User: How can a small helical binder grip a site where exposed hydrophobic side chains lie among polar and charged ones? The target is the bacterial large ribosomal subunit protein uL18.

Target sequence: MADKNIEKNKRARRRRRRVRGSVFGTAECPRLTVAKSLKNIFAQIVDDEKMVTLTAAASNSQNVKSELKKGMTKTEVALKVGEIIAQIAKSSGVNRVVFDRNKHRYHGRIKAVADGARKGGLEF

Starting binder: MEELEELSERPDRIYMELYEEIQELAEELGVDEETKQRALNRLWRAFVAMNEAIMELVEEAEEQ

Predicted starting complex, target first:
């Protein structure tokens, strides 16, 4: 009797994932996504089902800048951004994420954010 | 490359200012948490699109 509704819900979920490709965040395992510009790096943890941003960290934000030291490389800054977003996420009850490198190669600043996030306690 | 750096930094700065202002105003106005989070998500998507447009120019310049 509920089989029709269960199958309907499974189909809707698959269509949403197909539109976004291979990475999709939920409240229980949200998506850690990264954007880099020429001078800055930005990270967010998002719930794609609700279309909400749960938390964020950026190299040009005041709370990140206060933890940076003179002479840090862009890669070292990215590591710190990863650590900070992980600490905020853990304090909010988020322990696991799916990492979304978008179209970026997994190296340089993108890898550093992931390394920092793992160091800060996130599992992925 | 200096002109591209300045172009790239402007959306970076505006995004962060708006992000921080939305958080402050949501607290002051008593906006519920999910509404604030949806606004921040839409801001993020707009920023990513602007940044991608700029990065196309950057990538073309670096290939020359």
């Amino acid at each position: 009797m509920a089989d029709k509704n269960i199958e309907k819900n499974k189909r809707a979920r698959r269509r949403r994932r197909r539109v976004r490709g291979s990475v999709f965040g939920t409240a229980e395992c949200p998506r850690l996504t990264v954007a880099k510009s020429l001078k800055n790096i930005f990270a967010q943890i998002v719930d794609d089902e609700k279309m909400v941003t749960l938390t964020a960290a950026a190299s040009n934000s005041q709370n990140v800048k206060s933890e940076l030291k003179k002479g840090m490389t862009k890669t070292e800054v990215a590591l710190k951004v990863g650590e900070i977003i992980a600490q905020i996420a853990k304090s909010s009850g988020v322990n696991r994420v799916v990492f979304d490198r978008n179209k970026h190669r997994y190296h340089g600043r993108i890898k550093a954010v992931a390394d920092g996030a793992r160091k800060g306690g996130l599992e992925f | 490359m200096e002109e591209l750096e300045e172009l790239s930094e402007r959306p970076d700065r505006i995004y962060m200012e708006l992000y921080e202002e939305i958080q402050e105003l949501a607290e002051e106005l008593g906006v519920d948490e999910e509404t604030k989070q949806r606004a921040l998500n839409r801001l993020w998507r707009a920023f990513v699109a602007m940044n991608e447009a700029i990065m196309e120019l950057v990538e073309e310049a670096e290939e020359q």

Advisor: It must cover nonpolar surface without stranding polar groups. Here the binder lays two helices across the target's strands and loops. Every structure and effect below is a model's prediction, untested by experiment. Substitutions are always in the binder, and each variant is compared with the incumbent, the best design so far.

User: Binder L40, in helix 2, only grazes target Q44 and T53. What does L40D do?

Advisor: The variant underperforms in silico. The aspartate finds no lasting partner, and the binder shifts, gaining some contacts in helix 2 but losing others in helix 1, including Y15 against target F42.

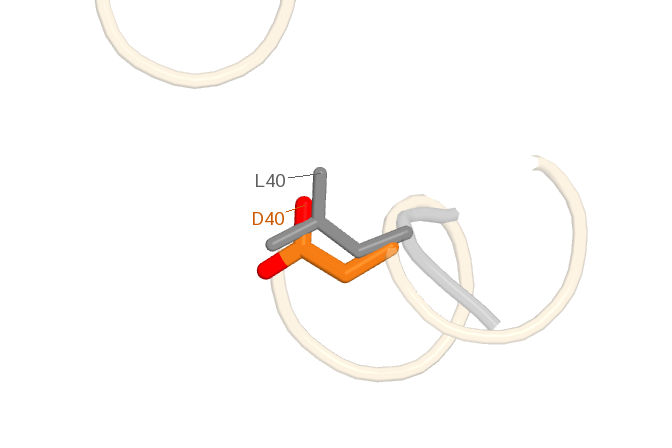
L40D, with the old binder laid onto the new pose and no target residue near enough to draw; close-ups show old side chains gray, new ones orange and target residues blue. In every panel, a dashed line is a polar contact in that particular model; the description keeps to bonds found in a majority of the models.

User: And L40S, replacing that same lightly touching leucine?

Advisor: It is inferior by the score. Serine makes no steady contact, the pose moves, and Y15 again leaves target F42. Leucine may help seat this version of the binder.

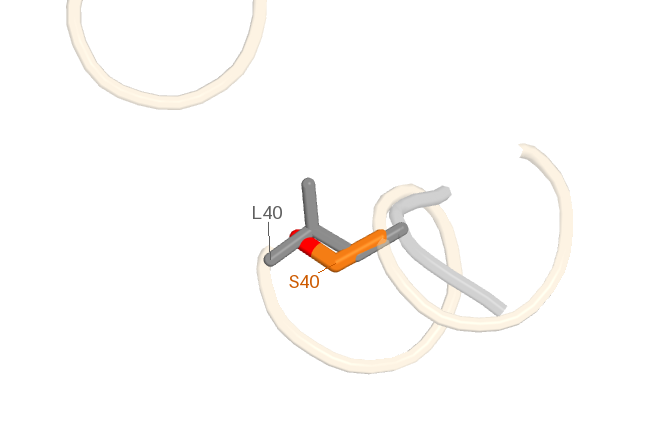
L40S, with the old binder laid onto the new pose and no target residue within drawing range.

User: Binder Y15, in helix 1, rests on target F42 and hydrogen-bonds to Q44. What about Y15F?

Advisor: By the model, it is less likely to bind. The ring still meets F42, but the bond to Q44 disappears and the pose shifts. The hydroxyl probably helps hold helix 1 in register.

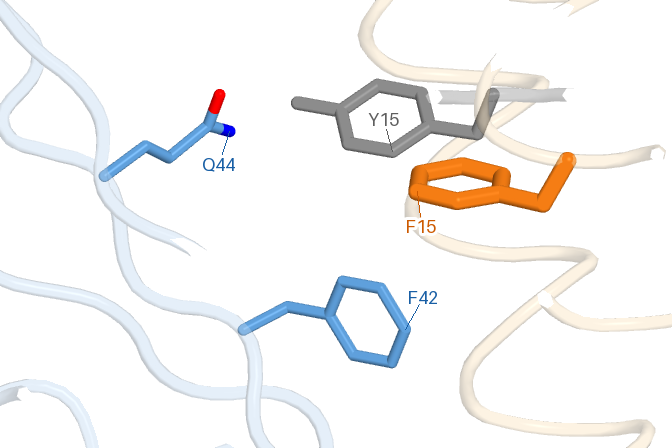
Y15F beside target F42 and Q44.

User: Binder N41, in helix 2, lies against target M51 and V52 and bonds to T53 through both side chain and backbone. How does N41Y fare?

Advisor: It outperforms the start in silico and becomes the incumbent. Tyrosine gives up the side-chain bond to T53 but keeps the other contacts, reaches target V46 and hydrogen-bonds to D48. The larger ring plausibly covers the hydrophobic patch more fully.

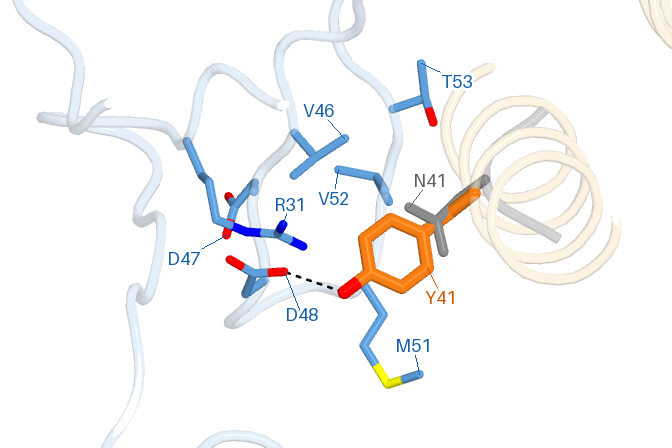
N41Y among target V46, D48, M51, V52 and T53.

User: What about Y19N, L40F and E62P together? Binder Y19 in helix 1 leans on target A56, L40 skims Q44 and T53, and E62 in helix 2 has no steady partner.

Advisor: This variant is far inferior by the score. F40 meets target T53, but N19 loses A56. Lost packing could be responsible, as could proline disturbing the helix end; the effects cannot be separated.

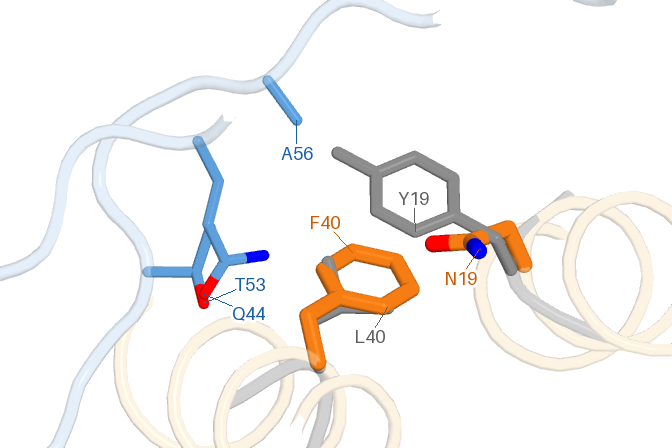
L40F and Y19N with target Q44, T53 and A56.

User: What does L40D do on the incumbent, where the leucine still just brushes target Q44 and T53?

Advisor: Here the variant is more likely to bind, by the model, and is carried forward. D40 settles against target T53. Only N41Y distinguishes this from the earlier L40D variant, so the tyrosine may steady the pose enough for aspartate to sit beside the polar threonine.

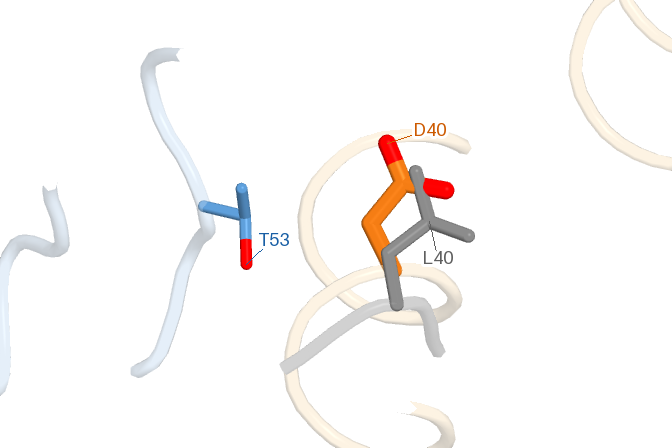
L40D next to target T53.

User: Binder R42, in helix 2, makes no lasting target contact. What happens with R42N?

Advisor: It underperforms in silico. Asparagine has no partner either, and binder S8 loses target L38. The cause may be indirect, since asparagine favors helices less than arginine does.

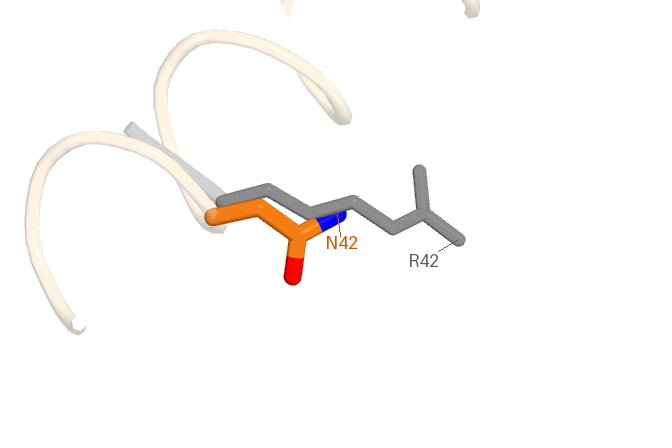
R42N, with no target residue close enough to draw.

User: And D32S, in the binder's loop, where the aspartate has no steady hold on the target?

Advisor: The two are about level by the score, so the incumbent stays. Serine also stays clear of the target, which may explain the tolerance.

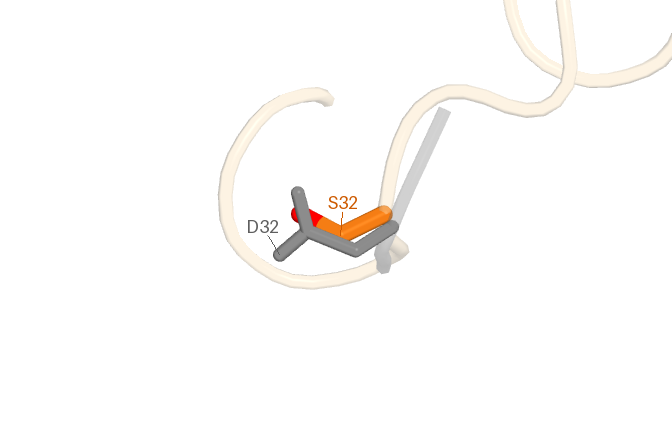
D32S, with no target residue in drawing range.

User: Binder R13, in helix 1, lightly touches target N60. What of R13M?

Advisor: The model makes it less likely to bind. Methionine grazes N60 too, but binder E5 loses its salt bridge to target K39, and binder M16 loses F42. Arginine may support helix 1 indirectly.

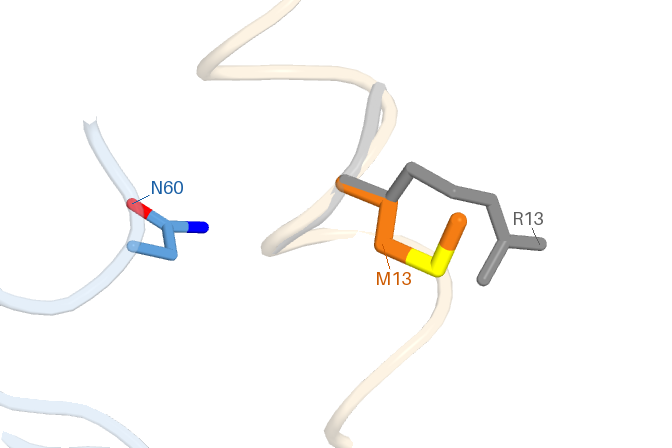
R13M near target N60.

User: Binder Q37, in helix 2, sits against target V52 and T53, with a backbone-to-backbone hydrogen bond to T53. How does Q37E compare?

Advisor: It is inferior by the score. Glutamate keeps all those contacts, so they do not explain the result. Placing a charge against the strand might carry a desolvation cost.

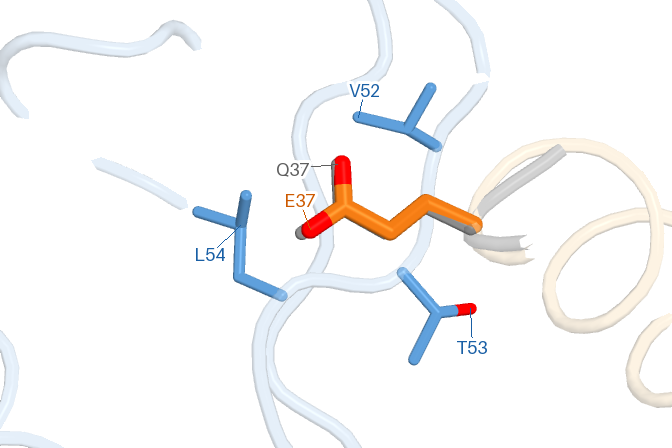
Q37E alongside target V52, T53 and L54.

User: What about L4F and E20I in helix 1, with R45I in helix 2? Binder L4 just reaches target L38, E20 brushes S61 and Q62, and R45 skims M51.

Advisor: Together they underperform in silico. F4 remains peripheral, and neither isoleucine holds a contact. Binder E5 trades its salt bridge to target K39 for one to K74, and M16 leaves F42. The added hydrophobic surface seems to find little to cover, though no single substitution can be blamed.

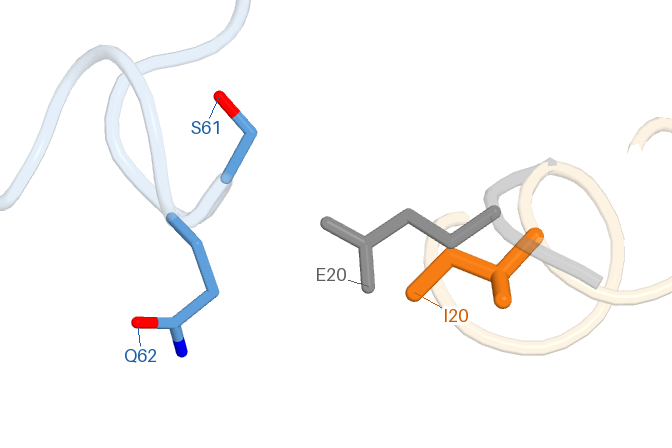
E20I with target S61 and Q62.

User: And P11L in helix 1, with V48L and M50A in helix 2? Binder P11 and M50 have no steady partners, while V48 grazes target A35.

Advisor: This variant is superior by the score, and all three substitutions enter the incumbent. L48 still only grazes A35, the others remain off the target, and binder S8 loses a hydrogen bond to the backbone of target L38. Contacts do not explain the gain. Leucine and alanine suit helices, so a steadier fold is one possibility.

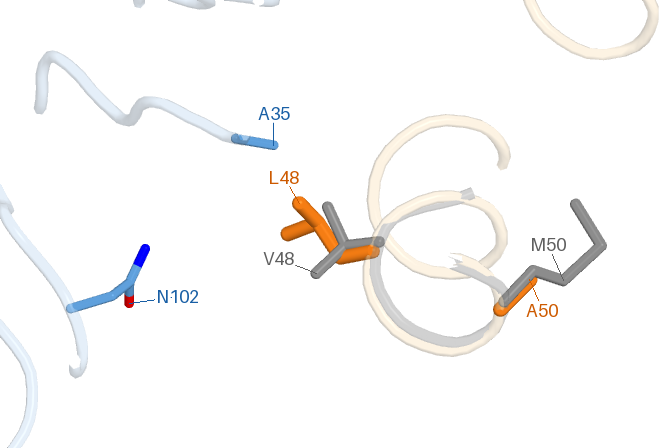
V48L and M50A with target A35 and N102.

User: In helix 2, binder D40 rests on target T53, R45 brushes M51, and M55 lies on S37 and L38. What do D40E, R45T and M55Q do?

Advisor: They roughly match the incumbent in silico and are not kept. E40 retains T53, T45 loses its touch, and Q55 only skims L38, while binder E52 gains target K103. Gains and losses may cancel.

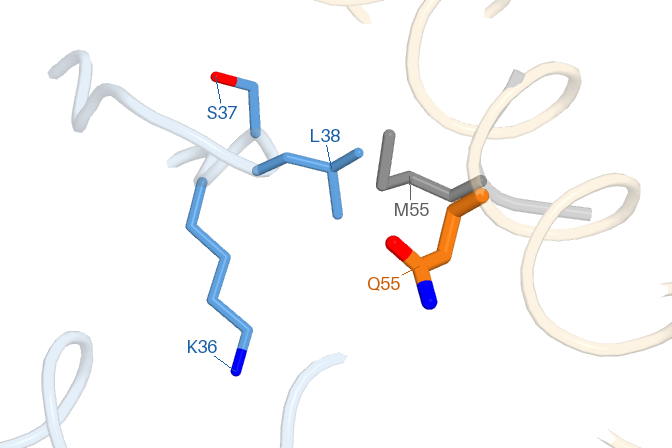
M55Q beside target K36, S37 and L38.

User: What about D12S, Q37V and Y41L? Binder D12, in helix 1, bonds to target S37, N40 and N60 and touches F42. Q37 holds V52 and T53, while Y41 covers V46, M51 and V52 and bonds to D48 and T53.

Advisor: By the model, this variant is far less likely to bind. It cannot be placed on the target with confidence, so its contacts are unknown. Altering anchors on both helices at once probably removes too much, but their individual shares are unresolved.

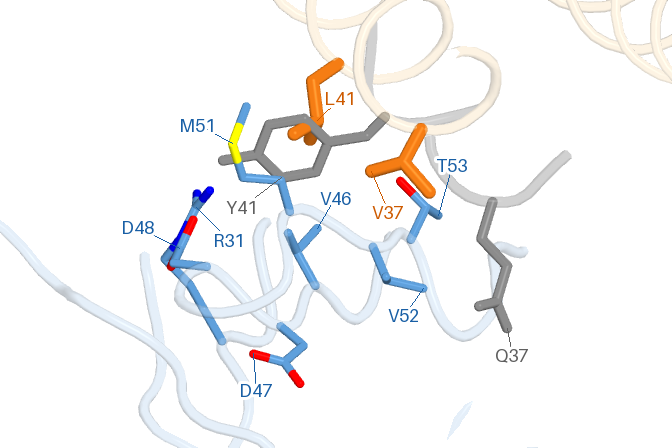
Y41L and Q37V with target V46, D48, M51, V52 and T53.

User: And Y41F alone, given that tyrosine's packing on target V46, M51 and V52 and its bond to D48?

Advisor: It is essentially tied by the score, and Y41 stays. Phenylalanine loses D48 but keeps the hydrophobic contacts and the backbone bond to T53. The ring therefore seems to matter more than the hydroxyl here, unlike at binder Y15.

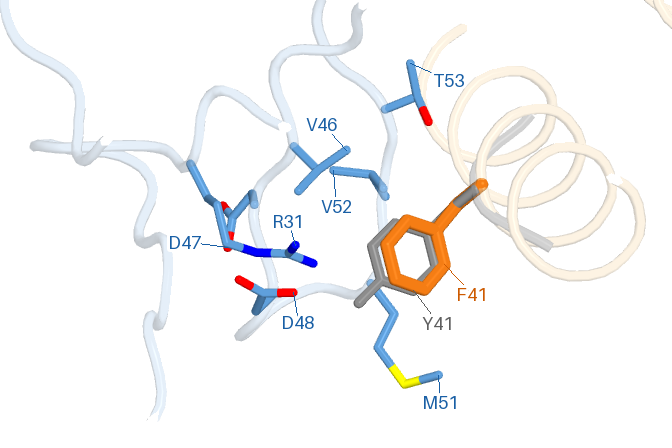
Y41F among target V46, D48, M51, V52 and T53.

User: What about M16F in helix 1, with L48T and N51S in helix 2? Binder M16 contacts target F42, N60 and S61, L48 grazes A35, and N51 touches S37 and bonds to the K36 backbone.

Advisor: The variant underperforms badly in silico. F16 keeps N60 and S61 but loses F42, T48 still grazes A35, and S51 loses the hydrogen bond. Binder D12 also loses its packing on N40 and its bond to N60. A rigid ring may fit poorly and serine may be too short, but neither is tested alone.

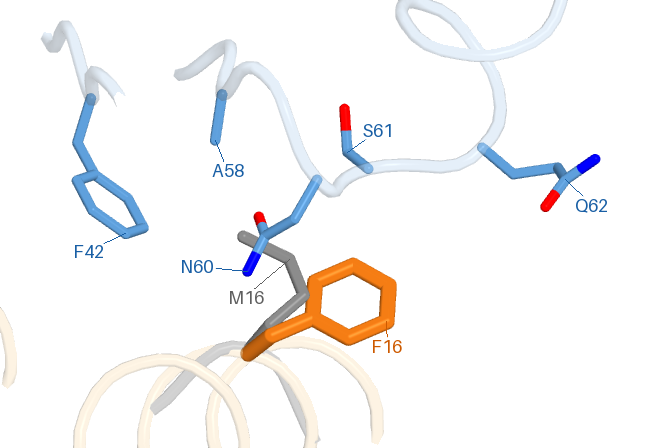
M16F with target F42, A58, N60, S61 and Q62.

User: Which design is best overall, and what does this target want?

Advisor: The best carries P11L, L40D, N41Y, V48L and M50A. It is far superior to the start by the score, with a confidently predicted interface.

Final binder: MEELEELSERLDRIYMELYEEIQELAEELGVDEETKQRADYRLWRAFLAANEAIMELVEEAEEQ

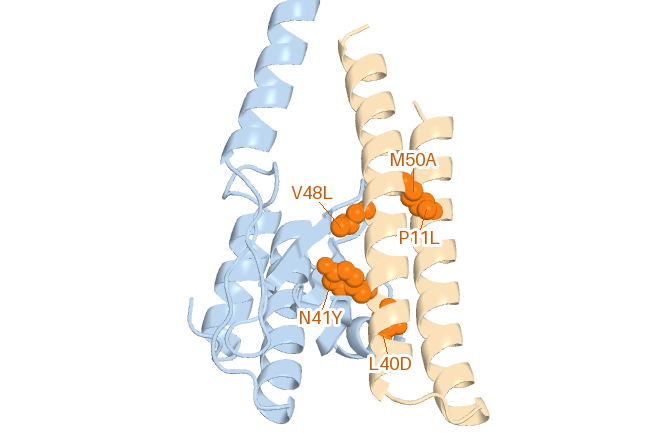
The whole final complex, with the target pale blue, the binder pale orange and side chains differing from the start as orange spheres.

The predictions favor an aromatic ring at binder position 41 over target V46, M51 and V52, tyrosine at 15 to reach Q44, and glutamine over glutamate at 37. Aspartate at 40 helps once Y41 is present.

Binder Y15, M16, W44 and F47 surround target F42, while D12 and N51 hydrogen-bond to the target's 36–40 segment. At the edges, binder Y19 covers target A56, E9 pairs with K39, and M55 and V58 meet L38. These roles, except Y15's, rest on modelled contacts or combined substitutions.

The predictions argue against stripping several anchors at once, adding hydrophobic groups with nothing to cover, and assuming that peripheral residues such as binder R13 and R42 are free to change.